# Fitting an antibody to a dinitrogenase cofactor biosynthesis protein

The surface this antibody covers combines a helix rich in charged side chains, neighboring loops and a hydrophobic patch near the N-terminus. It belongs to a dinitrogenase iron-molybdenum cofactor biosynthesis domain-containing protein from Chloroflexota.

Target sequence: MATLKIAVATADGERLTAHFGETPWYEVFTIEDGKIVARERRAKPYHDDHDHEPGAHAGEHRHGGGGRNFFEPIQDCQILIAGGMGERAYEWAKSLGLEVYLTKGKVEEVVQAYLDGTLQHDPRRVHRSHH

Starting antibody Fv: VH: EVQLVESGGGLIQPGGSLRLSCVVSGFNIDLSKMSWIRQAPGKGLEWVSVINLVGRASYADSVKGRFTISRDSSQNTLYLQMNSLRAEDTAVYYCARTLPVNNAWGQGTLVTVSS VL: DIQMTQSPSPLSASVGDRVTITCQASQDIYKYLNWYQQKPGKAPKLLIHDAKFLQAGVPSRFSGSGSGTDFTFTISSLQPEDIATYYCQQDLRPPTTFGGGTKVEIK

Predicted structure:
Amino acid sequence: MATLKIAVATADGERLTAHFGETPWYEVFTIEDGKIVARERRAKPYHDDHDHEPGAHAGEHRHGGGGRNFFEPIQDCQILIAGGMGERAYEWAKSLGLEVYLTKGKVEEVVQAYLDGTLQHDPRRVHRSHH
Amino acid sequence: EVQLVESGGGLIQPGGSLRLSCVVSGFNIDLSKMSWIRQAPGKGLEWVSVINLVGRASYADSVKGRFTISRDSSQNTLYLQMNSLRAEDTAVYYCARTLPVNNAWGQGTLVTVSS
Amino acid sequence: DIQMTQSPSPLSASVGDRVTITCQASQDIYKYLNWYQQKPGKAPKLLIHDAKFLQAGVPSRFSGSGSGTDFTFTISSLQPEDIATYYCQQDLRPPTTFGGGTKVEIK
Repeated sequence: MATLKIAVATADGERLTAHFGETPWYEVFTIEDGKIVARERRAKPYHDDHDHEPGAHAGEHRHGGGGRNFFEPIQDCQILIAGGMGERAYEWAKSLGLEVYLTKGKVEEVVQAYLDGTLQHDPRRVHRSHH
Repeated sequence: EVQLVESGGGLIQPGGSLRLSCVVSGFNIDLSKMSWIRQAPGKGLEWVSVINLVGRASYADSVKGRFTISRDSSQNTLYLQMNSLRAEDTAVYYCARTLPVNNAWGQGTLVTVSS
Repeated sequence: DIQMTQSPSPLSASVGDRVTITCQASQDIYKYLNWYQQKPGKAPKLLIHDAKFLQAGVPSRFSGSGSGTDFTFTISSLQPEDIATYYCQQDLRPPTTFGGGTKVEIK
């Protein structure tokens, strides 16, 4: 019996986070027979805001790509729910076979909306790159 | 290697029923969004139905209420139950995995509905 | 439902020509547009997803552009093996409707 896993990118475990690349956690939900049977937190690769800034306080994240395998911790997942993503990360997720939903709200509510068939993807939450 | 093999097509009279099968290999059917697409002879492609990972389905208006998409996890097989068939349902029916990176189509099976 | 209108149909061109096919959606589909190639007797093959992203193994002479309601598919230099019918498809939401197709022939 196949086990469906849904990953939700979040900073606090309660609400979706607008900036996927900066988000340090996934909440991963295991679904069996259309019902949540488990939930776990996983560390997510991330980069902080100073990777986007010119300047004087650049850290070890200056190469921009150190945490670019954002999806390694969720290779067993089929669905990714997040608050917003850059276009490159969004296309990368899709190229790995993830079905991606971008929305806002509470983590448990969006997972239940997916299970109920009412979750809406908001195309406007794919962010243009600032290059 | 990913393969999708449709079967169950044939000649049927209007009002009849037919069940199409699509046996897949190389991936788990329960973990992929799966679709049926059809093509009437000499015509373009028409989307028919999709089933998502939690088993929820959507249908084209032209088949809603008459066709049912389903799957069998143990046989790794997608089905299309077609009831109350009409002449306009005559087409080659393709099963497909429709995610971009893993887009894959079967060879199709012909359904002919005529008296 | 979202209607997809393709033009031209049909299209004749010479080997080496730049071929352009357009697709218009009846409402905003953002960038969620796919391009398929179908050769006679064969299943369709996805070439481009999300308006511009080529599938693995697809030759670089194929490209796509556009967003919103107006989309363009281009073959930069038509080859004999490109004889096929090309379909656009919106992938924003079900029913994920196809355009009527553009048959490309060598003259």

Every structure here is predicted, and every binding outcome is computed from those structures rather than measured. Each candidate is built on and compared with the working design, the best so far. Numbering is sequential along each chain, and numbered residues without a heavy-chain or light-chain label belong to the target.

## 1. Heavy-chain V54Y/R56L

What happens when tyrosine replaces a valine resting on Tyr114, and leucine replaces an arginine hydrogen-bonded to the backbone of Leu115 and Asp116?

Predicted affinity falls sharply. No reliable pose emerges, so crowding by tyrosine is only a guess.

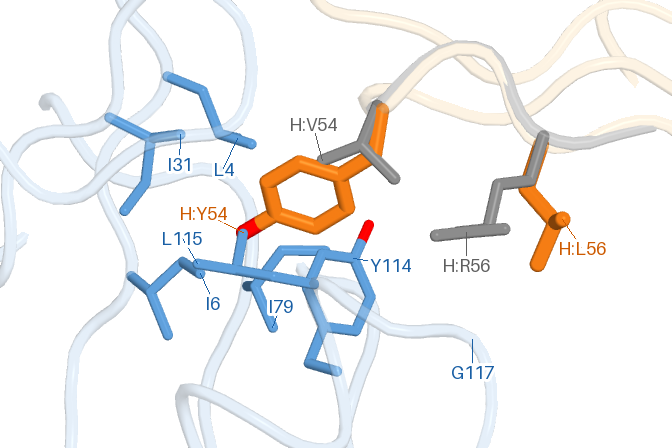
Heavy-chain V54Y/R56L laid onto the earlier pose near Tyr114 and Leu115, with old side chains gray, new ones orange and target residues blue. These views use one predicted model apiece and draw its polar contacts as dashes; the description keeps to bonds found in a majority of the models.

## 2. Heavy-chain N28R and light-chain D50Q

The asparagine grazes Ala2, while the aspartate forms a salt bridge with Lys94 close to the like-charged Glu91. How does replacing both fare?

It is computed to be strongly unfavorable. Arginine only brushes the target's N-terminus, and glutamine skims the helix. Losing the salt bridge probably outweighs any relief from repulsion.

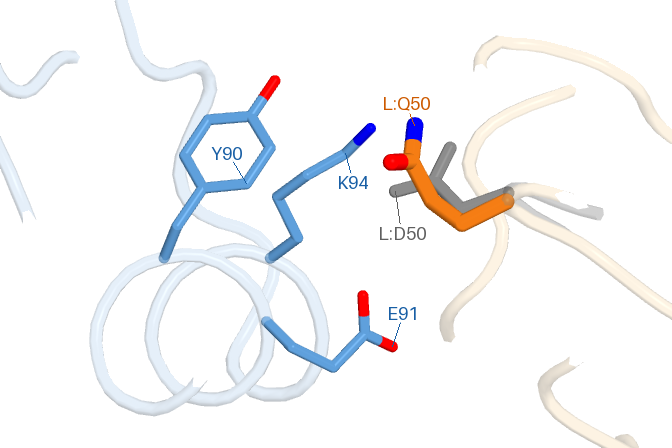
Light-chain D50Q beside Tyr90, Glu91 and Lys94.

## 3. Heavy-chain D30Y and light-chain Y30W

What do larger aromatic side chains do where aspartate meets Ala2 and tyrosine meets Pro123?

They come out far behind in the prediction. The complex cannot be modelled confidently, leaving no contacts to explain why.

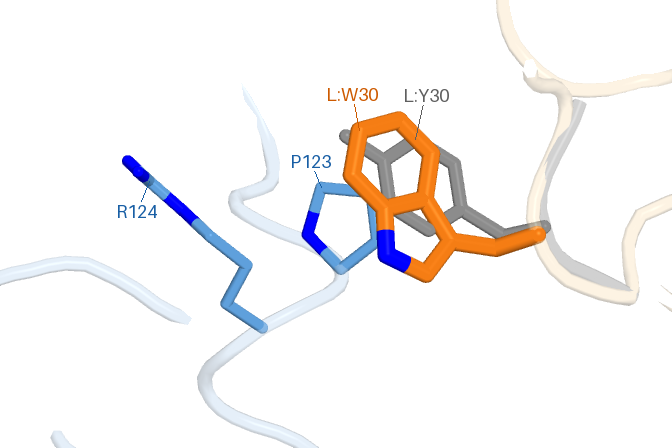
Light-chain Y30W with Pro123 and Arg124.

## 4. Heavy-chain V101P and light-chain F53I

Valine lies against Ser95 and phenylalanine against Glu91. How do proline and isoleucine compare?

The pair is predicted to impair binding greatly. Both contacts persist and proline adds Gly97, but heavy-chain Leu53 leaves Ile79. Proline may constrain its loop awkwardly, though the contacts do not settle the cause.

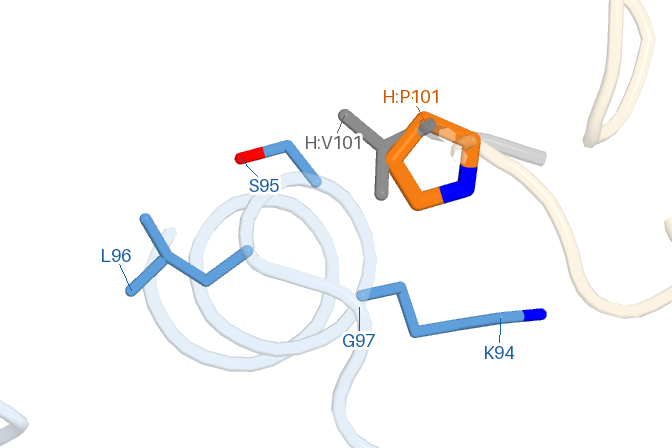
Heavy-chain V101P near Ser95 and Gly97.

## 5. Heavy-chain L53Y and light-chain Y32R

Leucine nestles among Leu4, Gln78 and Ile79, while tyrosine hydrogen-bonds to Tyr90 and His121 and touches Pro123. What follows their replacement?

Predicted affinity falls steeply, with no dependable pose. The new tyrosine might overfill the patch, or Lys94 might repel the arginine.

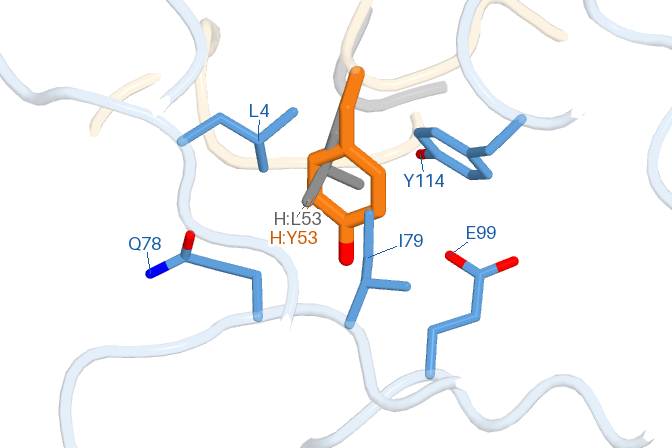
Heavy-chain L53Y among Leu4, Gln78 and Ile79.

## 6. Light-chain Y32E/F53N

What if that same tyrosine beside Tyr90 and His121 becomes glutamate, and the phenylalanine on Glu91 becomes asparagine?

This candidate comes out ahead in the prediction and becomes the working design. Glutamate keeps a hydrogen bond to Tyr90 and adds a salt bridge with Lys94, while asparagine makes no lasting contact. Nearby, light-chain Tyr30 gains a hydrogen bond to Glu87, and light-chain Lys52 pairs with Glu91. Better charge matching is a likely reason, although neither replacement is tested alone.

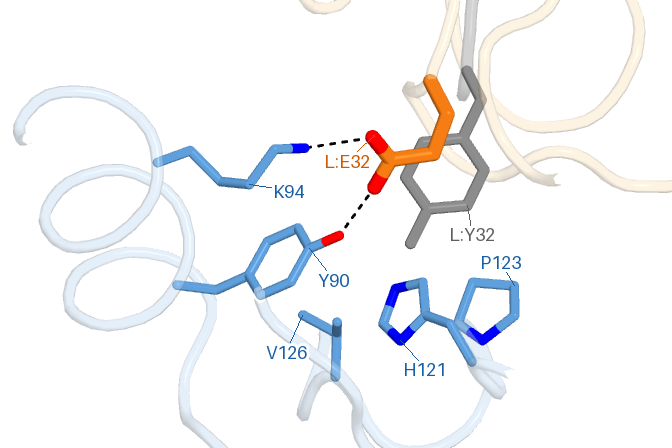
Light-chain Y32E with Tyr90, Lys94 and His121.

## 7. Light-chain D28E/E32F

What comes of lengthening an aspartate with no stable contact while replacing the glutamate that holds Tyr90 and Lys94?

The combination is computed to be very unfavorable. The lengthened side chain remains unengaged. Phenylalanine sits against Tyr90, His121 and Pro123, but ring packing seems a poor substitute for the lost hydrogen bond and salt bridge.

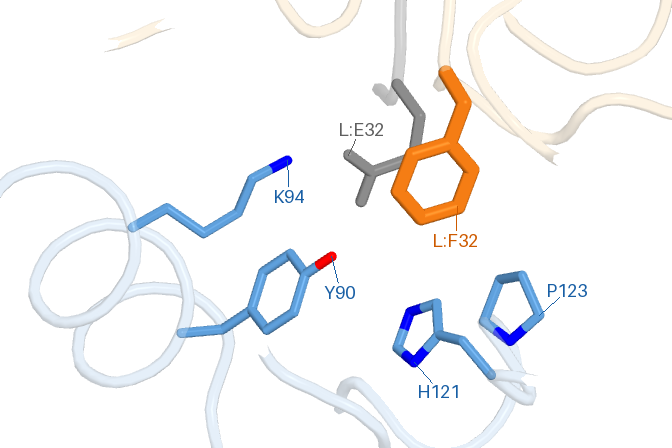
Light-chain E32F beside Tyr90, Lys94 and Pro123.

## 8. Heavy-chain R56Y and light-chain D50H

Arginine bonds to the Leu115 backbone, and aspartate pairs with Lys94. How do rings serve in their places?

They come out behind in the prediction. Tyrosine rests on Gly117, and histidine touches Tyr90 and hydrogen-bonds to Glu91. These contacts probably fail to repay the missing Lys94 salt bridge.

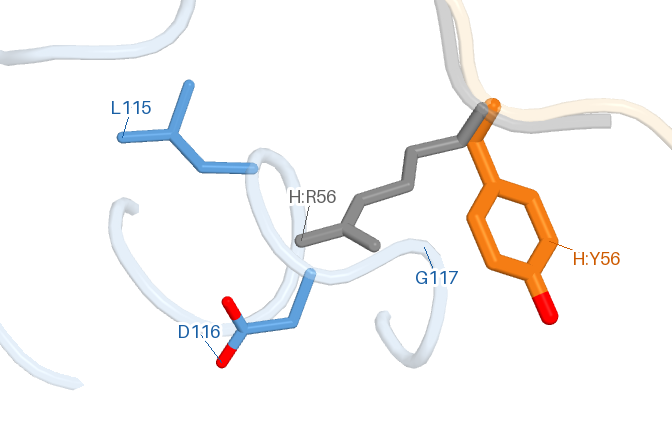
Heavy-chain R56Y near Leu115, Asp116 and Gly117.

## 9. Heavy-chain N28Y and light-chain Y30L

Asparagine skims Ala2, while tyrosine hydrogen-bonds to Glu87 and contacts Tyr90, Pro123 and Val126. What does replacing them do?

Predicted affinity falls a long way. The new tyrosine settles on Ala2, and leucine reaches only Pro123 and Arg124. Giving up the link to the helix is a plausible cost.

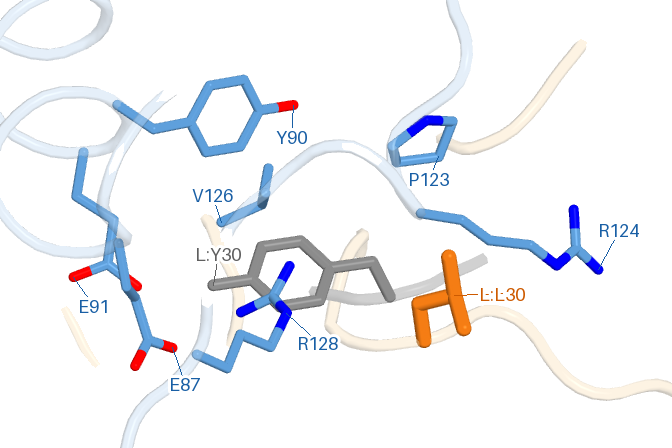
Light-chain Y30L with Glu87, Tyr90 and Pro123.

## 10. Heavy-chain K33A and light-chain P95K

What if a lysine paired with Glu99 shrinks to alanine, while a proline without steady target contact becomes lysine?

This is predicted to impair binding severely. Neither new residue engages the target, and heavy-chain Val101 loses Ser95 and Gly97. The missing salt bridge, a light-chain loop reshaped without its proline, or both could be responsible.

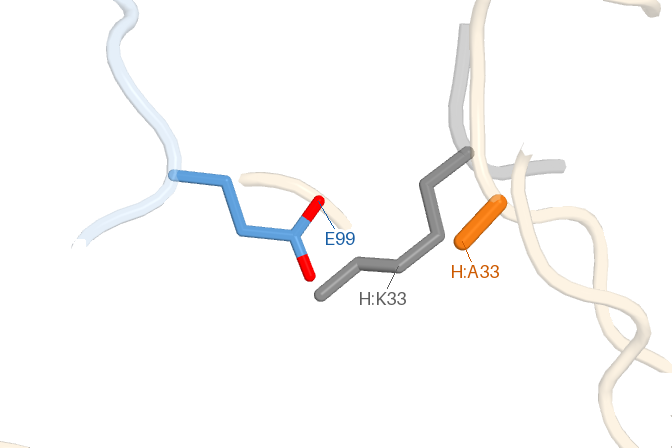
Heavy-chain K33A opposite Glu99.

## 11. Heavy-chain N52S and light-chain D50E

How do conservative replacements fare for an asparagine brushing Tyr114 and the aspartate paired with Lys94?

They are computed to be unfavorable. Serine makes no steady contact, and glutamate keeps the salt bridge, but light-chain Tyr30 loses Glu87 and Val126. The longer acid may nudge its neighbors out of position.

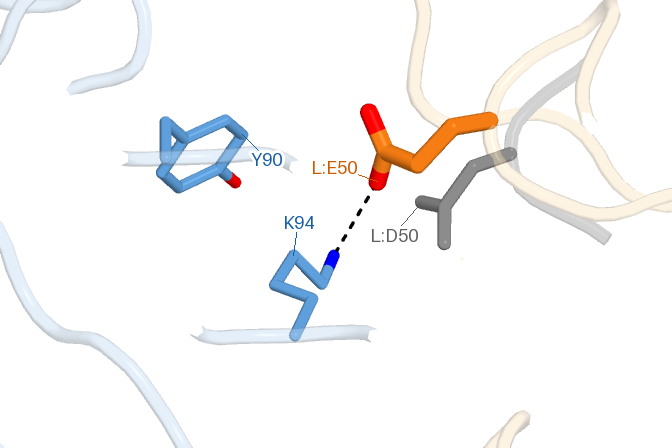
Light-chain D50E beside Tyr90 and Lys94.

## 12. Heavy-chain D30E and light-chain Y30F

What results from extending an aspartate that grazes Met1 and Ala2, and removing the tyrosine hydroxyl that bonds to Glu87?

Predicted affinity falls. Glutamate scarcely reaches Ala2, and phenylalanine contacts Pro123 and Arg124, as leucine does there. This suggests that the hydroxyl anchors the ring toward the helix.

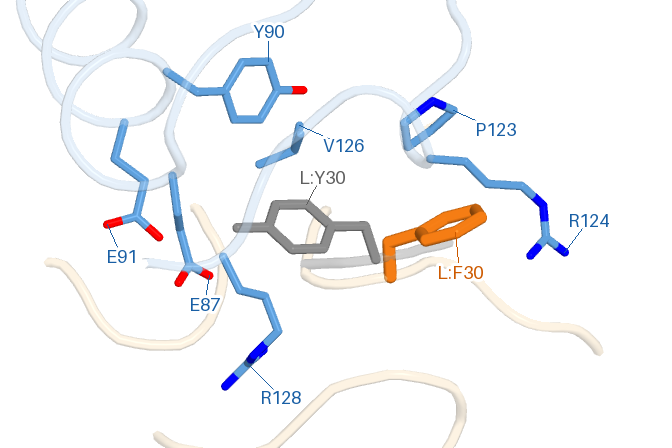
Light-chain Y30F with Glu87, Pro123 and Arg124.

## 13. Heavy-chain L99N/N102R

Leucine just reaches Gly97, and asparagine has no consistent target partner. What happens with asparagine and arginine in their respective places?

The pair is predicted to improve binding and joins the working design. The new asparagine hydrogen-bonds to the Gly97 backbone, while arginine lightly brushes Leu96 and Gly97. Heavy-chain Leu31 gains packing against Leu4, and heavy-chain Lys33 against Glu99. Satisfying an exposed backbone group plausibly helps, though arginine may contribute too.

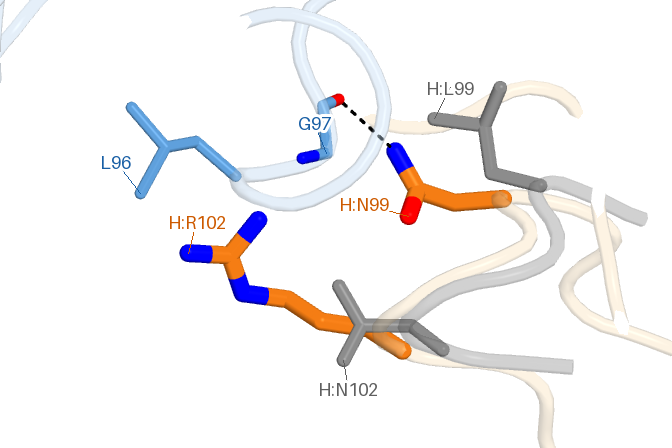
Heavy-chain L99N/N102R near Leu96 and Gly97.

## 14. Heavy-chain N28T/N99G

What if threonine replaces the asparagine skimming Met1 and Ala2, and glycine replaces the one bonded to Gly97?

The candidate comes out behind in the prediction. Threonine only grazes Ala2, and glycine loses the hydrogen bond, which supports a role for that bond without proving it.

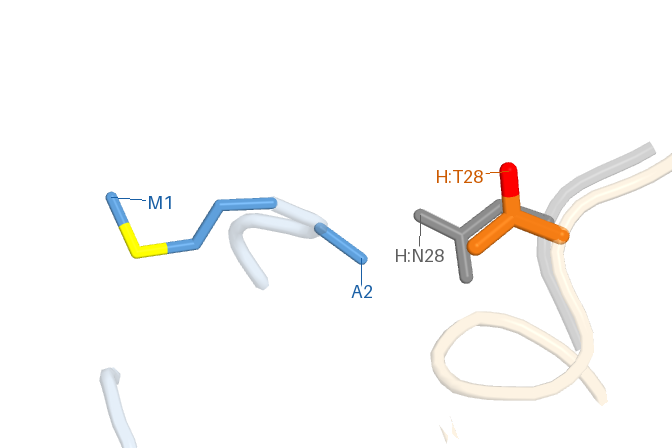
Heavy-chain N28T beside Met1 and Ala2.

## 15. Heavy-chain R56I and light-chain N53L

Arginine bonds to the Leu115 backbone and leans on Asp116, while asparagine is unengaged. How do aliphatic side chains compare?

Predicted affinity rises, and both replacements are carried forward. Isoleucine lies against Asp116 and Gly117, and leucine finds Ser95. Together, their packing appears to outweigh the lost hydrogen bond.

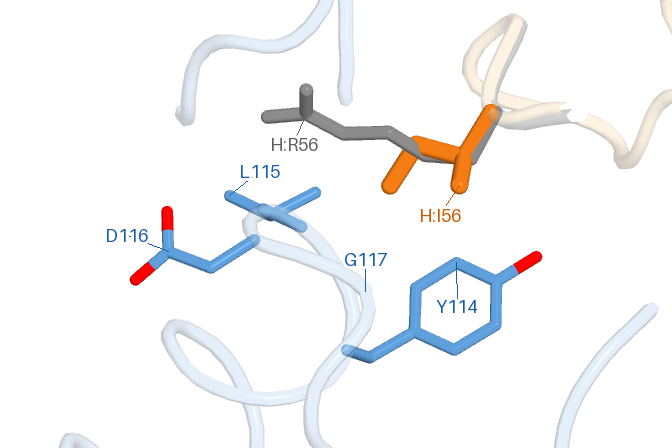
Heavy-chain R56I with Leu115, Asp116 and Gly117.

## 16. Heavy-chain V54S/V101F

One valine touches Tyr114 and Leu115, the other Ser95 and Gly97. What follows when the first turns polar and the second aromatic?

The change is computed to be highly unfavorable. Serine keeps Tyr114 but loses Leu115. Phenylalanine adds Leu96, yet packing elsewhere against Leu4, Glu99 and Tyr90 disappears. Reduced hydrophobic contact or wedging by the ring could explain this.

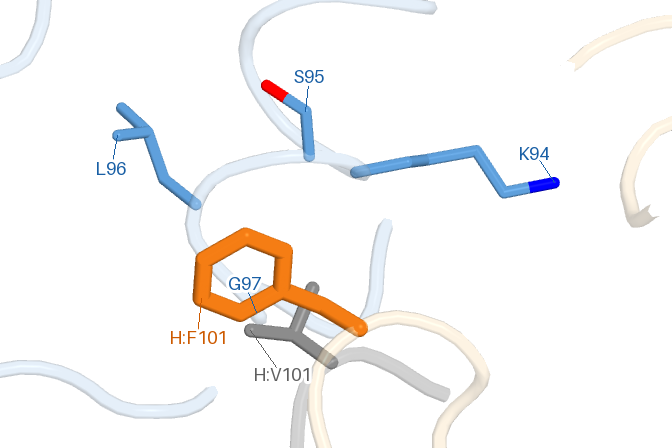
Heavy-chain V101F near Ser95, Leu96 and Gly97.

## What does this target want from a binder?

The best design is candidate 15, far ahead of the start in the prediction. It carries heavy-chain R56I/L99N/N102R and light-chain Y32E/F53L.

Final sequence: VH: EVQLVESGGGLIQPGGSLRLSCVVSGFNIDLSKMSWIRQAPGKGLEWVSVINLVGIASYADSVKGRFTISRDSSQNTLYLQMNSLRAEDTAVYYCARTNPVRNAWGQGTLVTVSS VL: DIQMTQSPSPLSASVGDRVTITCQASQDIYKELNWYQQKPGKAPKLLIHDAKLLQAGVPSRFSGSGSGTDFTFTISSLQPEDIATYYCQQDLRPPTTFGGGTKVEIK

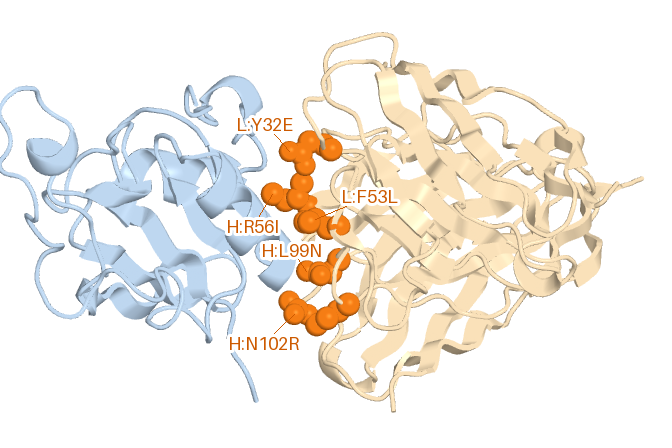
The final complex, with the target pale blue, the antibody pale orange and side chains that differ from the start as orange spheres.

Along the charged helix, the predictions favor complementary charges: light-chain Glu32 and Asp50 around Lys94, and light-chain Lys31 and Lys52 facing the acidic patch of Glu87 and Glu91. Light-chain Tyr30 supplies both a hydroxyl for Glu87 and a ring for Tyr90, Pro123 and Val126.

Elsewhere they favor modest aliphatic side chains. Heavy-chain Leu31, Leu53, Val54 and Ile56 cover the surface around Leu4 and Tyr114 through Gly117, while heavy-chain Val101 and light-chain Leu53 meet Ser95. Heavy-chain Asn99 offers an amide to the Gly97 backbone, and heavy-chain Lys33 places a basic side chain by Glu99.

The predictions discourage removing the acids beside Lys94, lengthening light-chain Asp50, replacing light-chain Tyr30, putting aromatic rings in place of the heavy-chain aliphatic contacts, and adding or removing proline in either chain's third binding loop. Because every candidate pairs two replacements, these preferences for individual positions remain inferences.